Reading a nanobody's grip on an NAD(P)H-hydrate dehydratase, one substitution at a time

Our target is the ADP-dependent NAD(P)H-hydrate dehydratase from Ligilactobacillus equi, an enzyme that helps repair damaged, hydrated forms of NADH and NADPH. The chain we work with may be a single domain of it. Everything here, the poses as well as the changes in binding, comes from a computational model judging predicted interfaces; nothing has been measured.

The target chain reads: MLLLTTDILSQVITPRPLLSHKGNFGRVLAIGGSLNFGGAIIMASQAAVYAGAGLVSCATNRANLSALHARCPEVMFLDYHDQKQTLSAIQQNDVIIIGPGLDLDDFGFELLSLVLTYAKEDCPVIIDGSAITLLSQHPFLVNYPSLKRGACKVEPYVL

The site is mostly helical. One patch runs from Gln83 to Gln91, another from Asp106 to Ser113, another from Leu114 to Tyr118, and a further stretch lies around Phe140 to Lys148, with loops between them. So the surface mixes greasy residues, such as Leu87, Phe109, Leu114 and Phe140, with charged ones, such as Lys84, Asp106 and Glu110.

The binder is a nanobody, a single antibody domain, numbered here straight along its chain. It starts as: QVQLQESGGGLVQPGGSLRLSCAASGSISSRYTAGWYRQAPGKQREPVAISFVSGDTYYAEPVKGRFTISRDNAQNKVYLQMNSLKPEDTAVYYCWLLDSSSRTVSWGQGTQVTVSS

In silico complex, binder last:
């Protein structure tokens, strides 16, 4: 079972930039960051605001809260250790970004697994940074419904 | 590999009850997240109830107060008690299990629940 196959990656990698036009996104959820690495997920959240998202939530380590709001006061903070609220956000958002600055530990794997299992059927999932690494290391993840539908995008998030 | 076996599905009248069971076998740790999702024909899959490794639980809004998830970690079983069933609860119910320490995710084959008079 080779799950680093080009077939899966070609289905989730697209040439279209996230920032293509107004109104592409209602609600965006950005999941990432760690105790020592908040910059990437903060920049991803800011880019979603600049792309015209109606509401941006950033699910990250609470240690990043002050820096997040100093840079992007309009972004809603979620503590990604609150798994009930994180799952509710996964279900309620129209676009999900996961990976920037995320640790490669058991918790990071759990977050990625929840996103890939429970993202809405037509919700684009942009997989970047550490989430790409986690995906490549765990072959059974490619059988998740979101990846089978081709809704996931695996590309670096450029700010 | 972790294998999941669901049981307890069937046909029931509105207002009735069913208890779904999911037995996990194979190499799993004592710390896992497990739960149930469902899918009706032509509809998106949706979470029903999740028992997180932290001890927290999640219930989808349509089932709050009617469904209860529980688990027996000694026997690696997960249960879904379904009360006050409605026709809208008709779906295939899937058990799933996430063992983060072994990096294992498993899904069951599903059990049919039909609520009809």

In the starting pose, the binder's CDR2 residues Ile50, Phe52 and Tyr58 lie over the target's Gln83, Leu87, Leu114 and Tyr118. Its CDR1 residue Thr33 hydrogen-bonds to the target's Glu110. Its CDR3 carries Trp96, Leu98, Arg103 and Val105 across the target's Asp106, Phe109, Tyr118 and Tyr144. Framework residues Gln44, Arg45 and Pro47 add contacts at the edge. This is our first parent.

We begin in CDR2 with Y58L. In the parent, the binder's Tyr58 rests against the target's Leu87. Y58L likely disfavors complex formation, according to the model, by a clear margin, and the parent stays. The variant gives no pose we can trust, so there are no new contacts to read. Leucine is still greasy, so the likely loss is the aromatic ring, or the hydroxyl it carries.

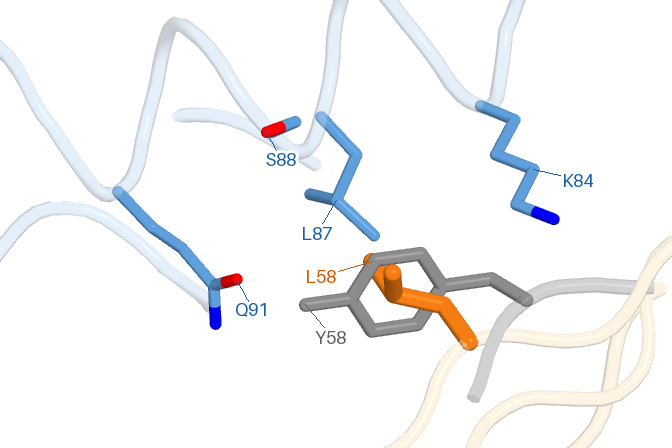
Close-up of Y58L, with the old binder side chain in gray, the new one in orange, and the target's Lys84, Leu87, Ser88 and Gln91 in blue. Throughout, dashed lines are the polar contacts of just the one model drawn; the text counts only contacts that most of the models share.

Next, CDR3, and R103Q. The binder's Arg103 is busy: it forms a salt bridge with the target's Asp106, hydrogen-bonds to the backbone of Leu104 and to His138, and lies against Phe109 and His138. Predicted affinity for the R103Q variant goes down, again clearly, and we keep the parent. No reliable pose comes back. Glutamine is polar but uncharged, so it can't replace the salt bridge, which probably matters here.

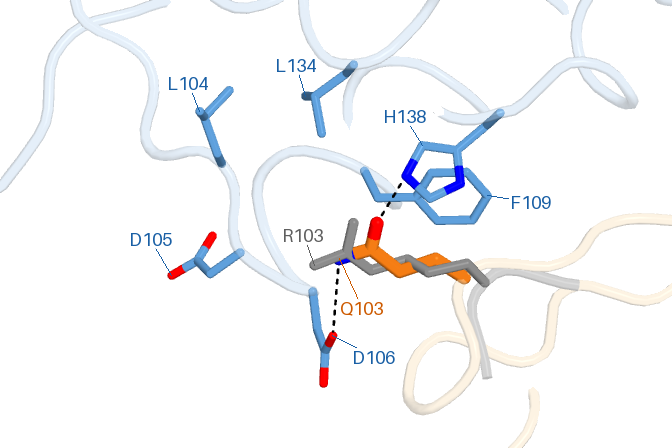
Close-up of R103Q with the target's Leu104, Asp105, Asp106, Phe109, Leu134 and His138.

Same position, different side chain: R103H. The arginine being replaced has all the contacts just described. After R103H, the modelled affinity for the target is lower, a plain drop, and the parent is unchanged. Once more the model doesn't settle on a dependable placement. Histidine has a ring that could lie against the target's Phe109, but it is shorter than arginine and mostly uncharged at neutral pH, so a weakened pairing with the target's Asp106 is a fair guess.

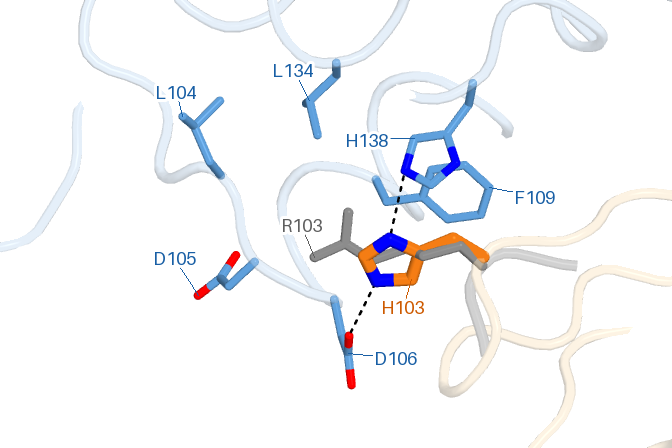
Close-up of R103H with the target's Leu104, Asp105, Asp106, Phe109, Leu134 and His138.

One step along CDR3 we come to T104F. The binder's Thr104 does very little in the parent, only grazing the target's Phe109. There is reason to expect, from the model, that T104F makes binding to the target stronger, and by a large margin. This variant becomes the parent. Phe104 now comes near the target's Phe140 as well as Phe109, though both contacts are light. Elsewhere, the binder's Tyr37 reaches the target's Tyr118, Arg45 reaches Ser146 and Tyr58 reaches Lys84, while Asp56 lets go of Lys84 and Val105 of Phe109. A large greasy side chain facing a greasy patch is a sensible reason, but such light contacts don't fully account for so big a gain.

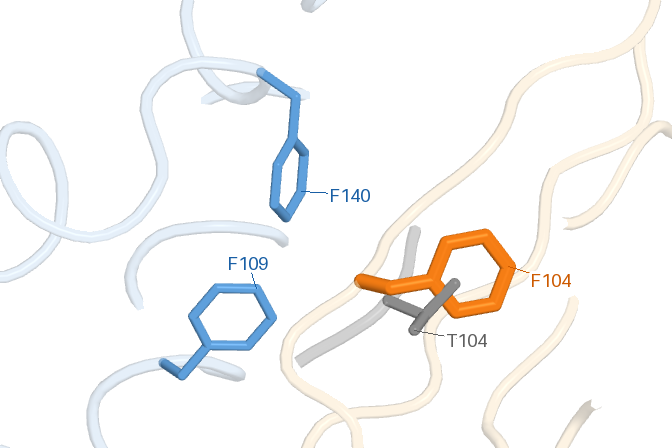
Close-up of T104F with the target's Phe109 and Phe140.

With that new parent, back to the arginine: R103L. Arg103 still has its salt bridge to the target's Asp106 and its contacts with Leu104, Phe109 and His138. Here's what R103L is predicted to do to this binder: it lowers affinity, and by a lot. The parent holds. We get no trustworthy pose. Leucine can offer grease to the target's Phe109 but nothing to the acidic Asp106, which would fit the loss.

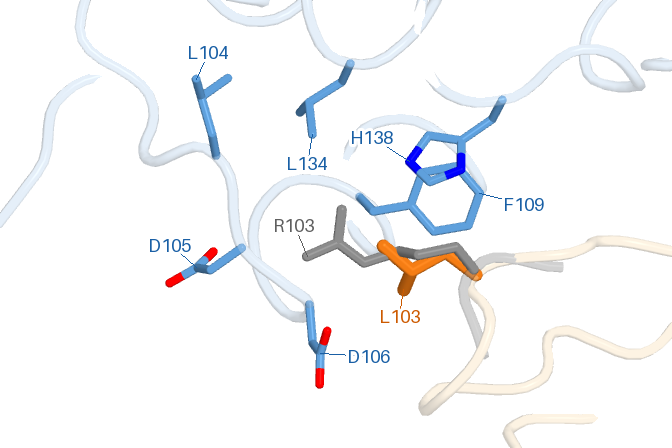
Close-up of R103L with the target's Leu104, Asp105, Asp106, Phe109, Leu134 and His138.

Now CDR2 again, with F52S. In the current parent, the binder's Phe52 lies against the target's Gln83. If F52S is introduced into the binder, binding to the target is expected to weaken greatly, so the substitution is dropped. The interface is not confidently placed. Serine is small and polar, and it gives up both the bulk and the ring of phenylalanine.

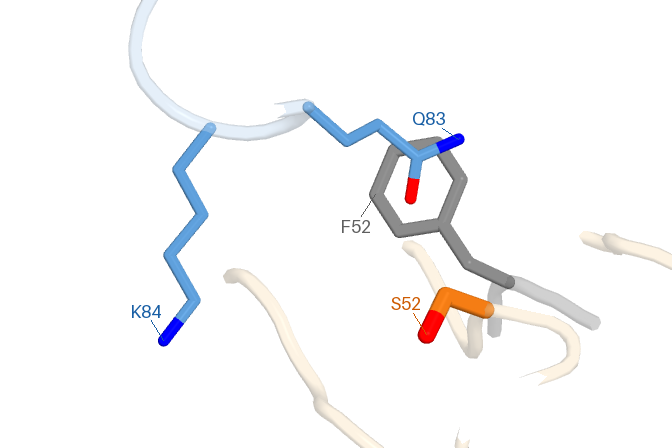
Close-up of F52S with the target's Gln83 and Lys84.

Would a greasy replacement do instead? That is F52L, removing the same Phe52 and its contact with the target's Gln83. F52L likely disfavors complex formation too, in the model's view, and just as heavily; the parent remains. Again there is no firm pose. Since leucine keeps much of the greasiness, the aromatic ring itself seems to be what this position misses.

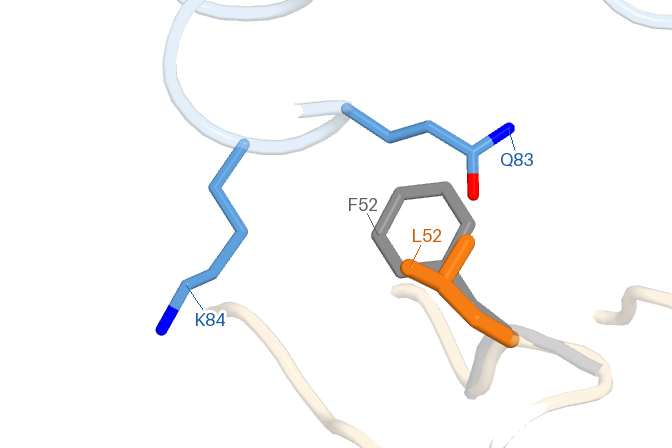
Close-up of F52L, the variant laid onto the earlier design's pose, with the target's Gln83 and Lys84.

Its neighbor in CDR2 gives us I50F. The binder's Ile50 nestles against the target's Leu87 and Tyr118. Predicted affinity for the I50F variant goes down sharply, and we stay with the parent. The model finds no settled arrangement. Phenylalanine is greasy as well, so polarity isn't the problem; its larger size may be more than this spot can hold.

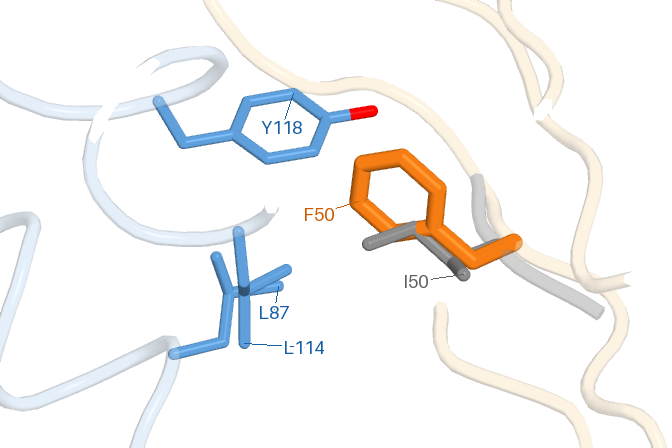
Close-up of I50F, the variant laid onto the earlier design's pose, with the target's Leu87, Leu114 and Tyr118.

The next variant is a double, F52A/V105Y. The binder's Phe52 touches the target's Gln83, and its Val105, in CDR3, sits against Phe140 and Tyr144. After F52A/V105Y, the computed affinity for the target is much lower, and the parent carries on. Neither new residue has a contact we can rely on. Alanine removes the ring at position 52, in line with the serine and leucine variants, but the pair was never split, so V105Y can be neither blamed nor cleared.

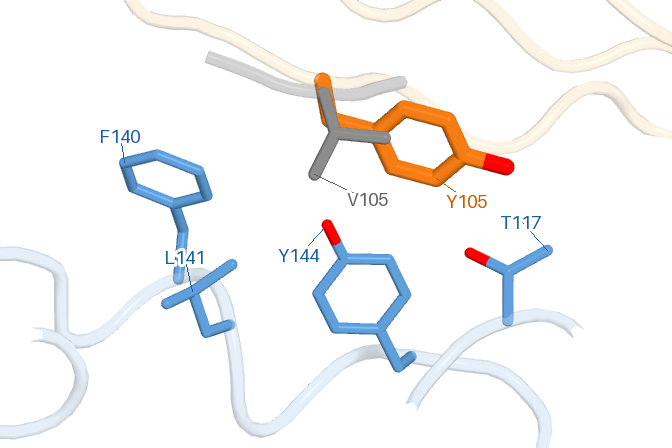
Close-up of V105Y, laid onto the earlier design's pose, with the target's Thr117, Phe140, Leu141 and Tyr144.

Position 103 once more, now with R103P. What goes is the same arginine, with its salt bridge to the target's Asp106 and its hydrogen bonds to Leu104's backbone and to His138. There is reason to expect, on the model's evidence, that R103P makes binding to the target far weaker. The parent is kept. No convincing pose emerges. Proline has no charge and no polar side chain, and it also stiffens the loop; either could contribute.

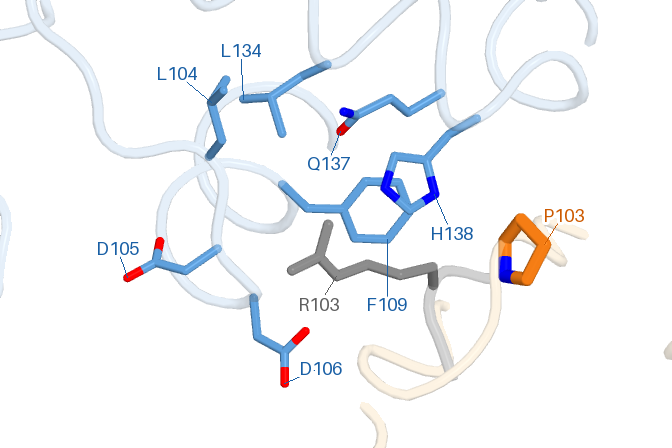
Close-up of R103P with the target's Leu104, Asp105, Asp106, Phe109, Leu134, Gln137 and His138.

Still in CDR3, we try S100M. The binder's Ser100 is a small residue against the target's Asp106. Here's what S100M does to this binder in the model: it raises affinity, by a clear step, and the variant becomes the parent. Met100 still lies against Asp106. The new contacts are elsewhere: the binder's Arg31 forms a salt bridge with Asp106, Gln44 hydrogen-bonds to the backbone of Glu121, and Phe52 reaches Leu114, while Arg45 loses Ser146. Methionine's longer, greasy chain may help cover this area, but the contacts don't show how it would bring about those distant changes.

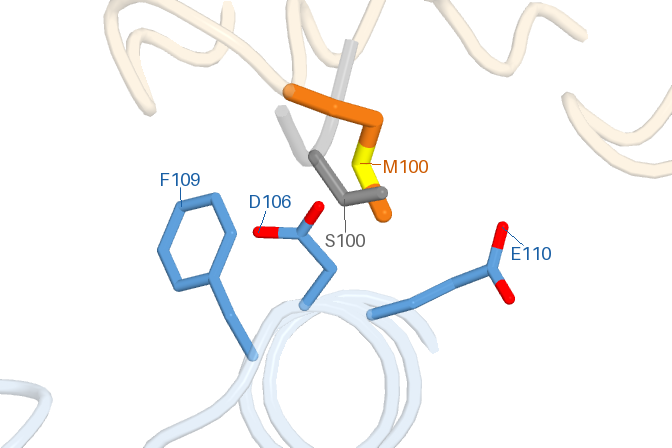
Close-up of S100M with the target's Asp106, Phe109 and Glu110.

Another double follows, T33D/D56N. The binder's Thr33, in CDR1, hydrogen-bonds to the target's Glu110; Asp56, in CDR2, only skims Gln83. If T33D/D56N is introduced into the binder, binding to the target is predicted to weaken greatly, and the parent stands. The pose is too uncertain to read. Aspartate at 33 would place a negative charge by the target's negative Glu110, a likely source of trouble, though the two substitutions weren't tested apart.

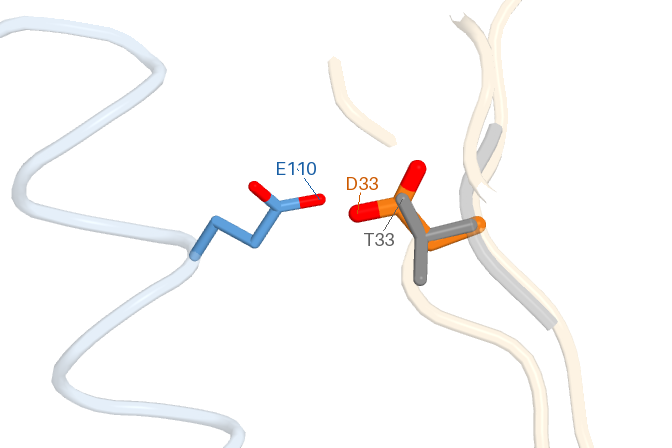
Close-up of T33D, laid onto the earlier design's pose, with the target's Glu110.

CDR1 also gives us R31K/T33H. The binder's Arg31 has its salt bridge with the target's Asp106, and Thr33 its hydrogen bond to Glu110. R31K/T33H likely disfavors complex formation, the model says, and strongly; the parent is retained. There is no dependable pose. Lysine keeps the positive charge at 31, so charge loss there is not the explanation. The bulkier histidine at 33 may fit poorly, but the pair leaves that open.

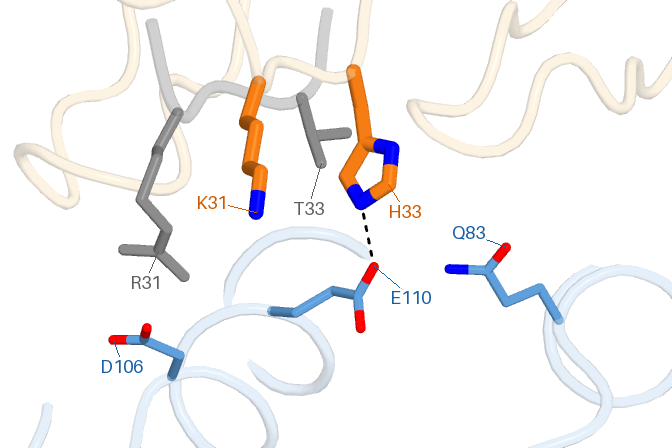
Close-up of R31K and T33H with the target's Gln83, Asp106 and Glu110.

Now a CDR3 pair, W96I/F104M. The binder's Trp96 covers the target's Leu114, Thr117 and Tyr118 and hydrogen-bonds to Tyr118; Phe104 lies against Phe140. Predicted affinity for the W96I/F104M variant goes up, clearly, and it becomes the parent. Ile96 keeps only Thr117, while Met104 keeps Phe140. The binder's Ser54 now hydrogen-bonds to Gln83 and its Asp56 forms a salt bridge with Lys84, but Tyr37 loses Tyr118, and Arg45 loses Pro145 and Ser146. The new polar contacts in CDR2 may outweigh the tryptophan's losses; which substitution brings them is unknown.

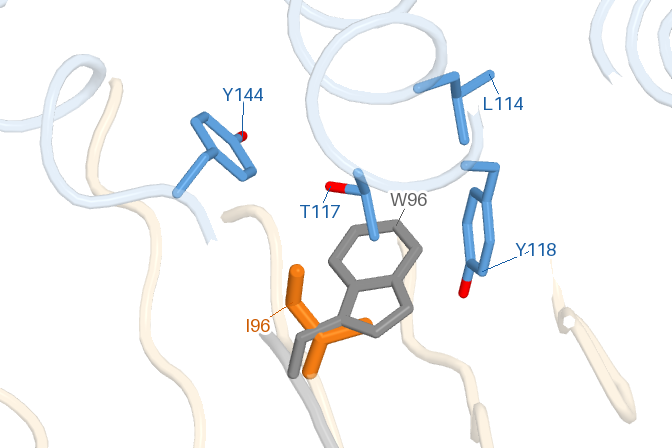
Close-up of W96I with the target's Leu114, Thr117, Tyr118 and Tyr144.

Then T33I/R103Y. The binder's Thr33 hydrogen-bonds to the target's Glu110, and Arg103 holds Asp106, Leu104's backbone, Phe109 and His138. After T33I/R103Y, the predicted affinity for the target is lower, by a plain margin, and the parent is kept. This time there is a pose to read, and it has shifted. Ile33 only lies against Glu110. Tyr103 hydrogen-bonds to Asp106, still touches Phe109 and His138, and uses its own backbone to hydrogen-bond to Tyr144. The binder's Arg31 loses its salt bridge with Asp106. Losing positive charge near Asp106 is a likely reason, though the two substitutions came together.

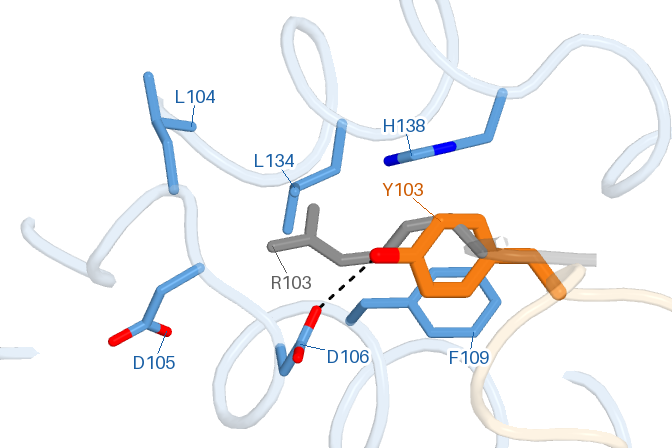
Close-up of R103Y with the target's Leu104, Asp105, Asp106, Phe109, Leu134 and His138.

That was the last variant, so the overall best is the W96I/F104M parent, which differs from the start by W96I, S100M and T104M and is predicted to bind far better.

The final binder reads: QVQLQESGGGLVQPGGSLRLSCAASGSISSRYTAGWYRQAPGKQREPVAISFVSGDTYYAEPVKGRFTISRDNAQNKVYLQMNSLKPEDTAVYYCILLDMSSRMVSWGQGTQVTVSS

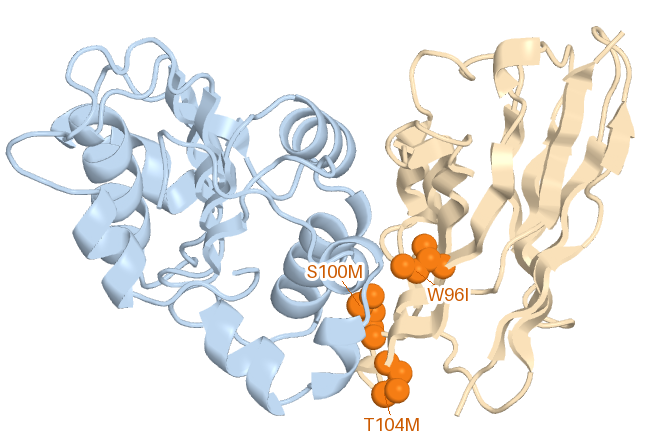
The whole final complex, with the target in pale blue, the binder in pale orange, and the side chains that differ from the start as orange spheres.

So what does this target want from a binder? Above all, the predictions favor arginine at 103, facing the target's Asp106. Glutamine, histidine, leucine and proline each do worse alone, and tyrosine does worse alongside T33I. In CDR2, they favor an aromatic ring at 52 and tyrosine over leucine at 58, with isoleucine rather than the larger phenylalanine at 50, against the target's Leu87 and Tyr118. Near the target's Phe140, a large greasy residue at 104 beats threonine; phenylalanine shows this alone, while methionine was tried only with W96I. Methionine beats serine at 100. At 33, threonine by the target's Glu110 looks worth keeping, but every replacement there came with a second substitution, so hold that loosely. The same doubt covers isoleucine at 96 and tyrosine at 105. What to avoid, then, is giving up the positive charge at 103, trimming the ring at 52, or crowding position 50.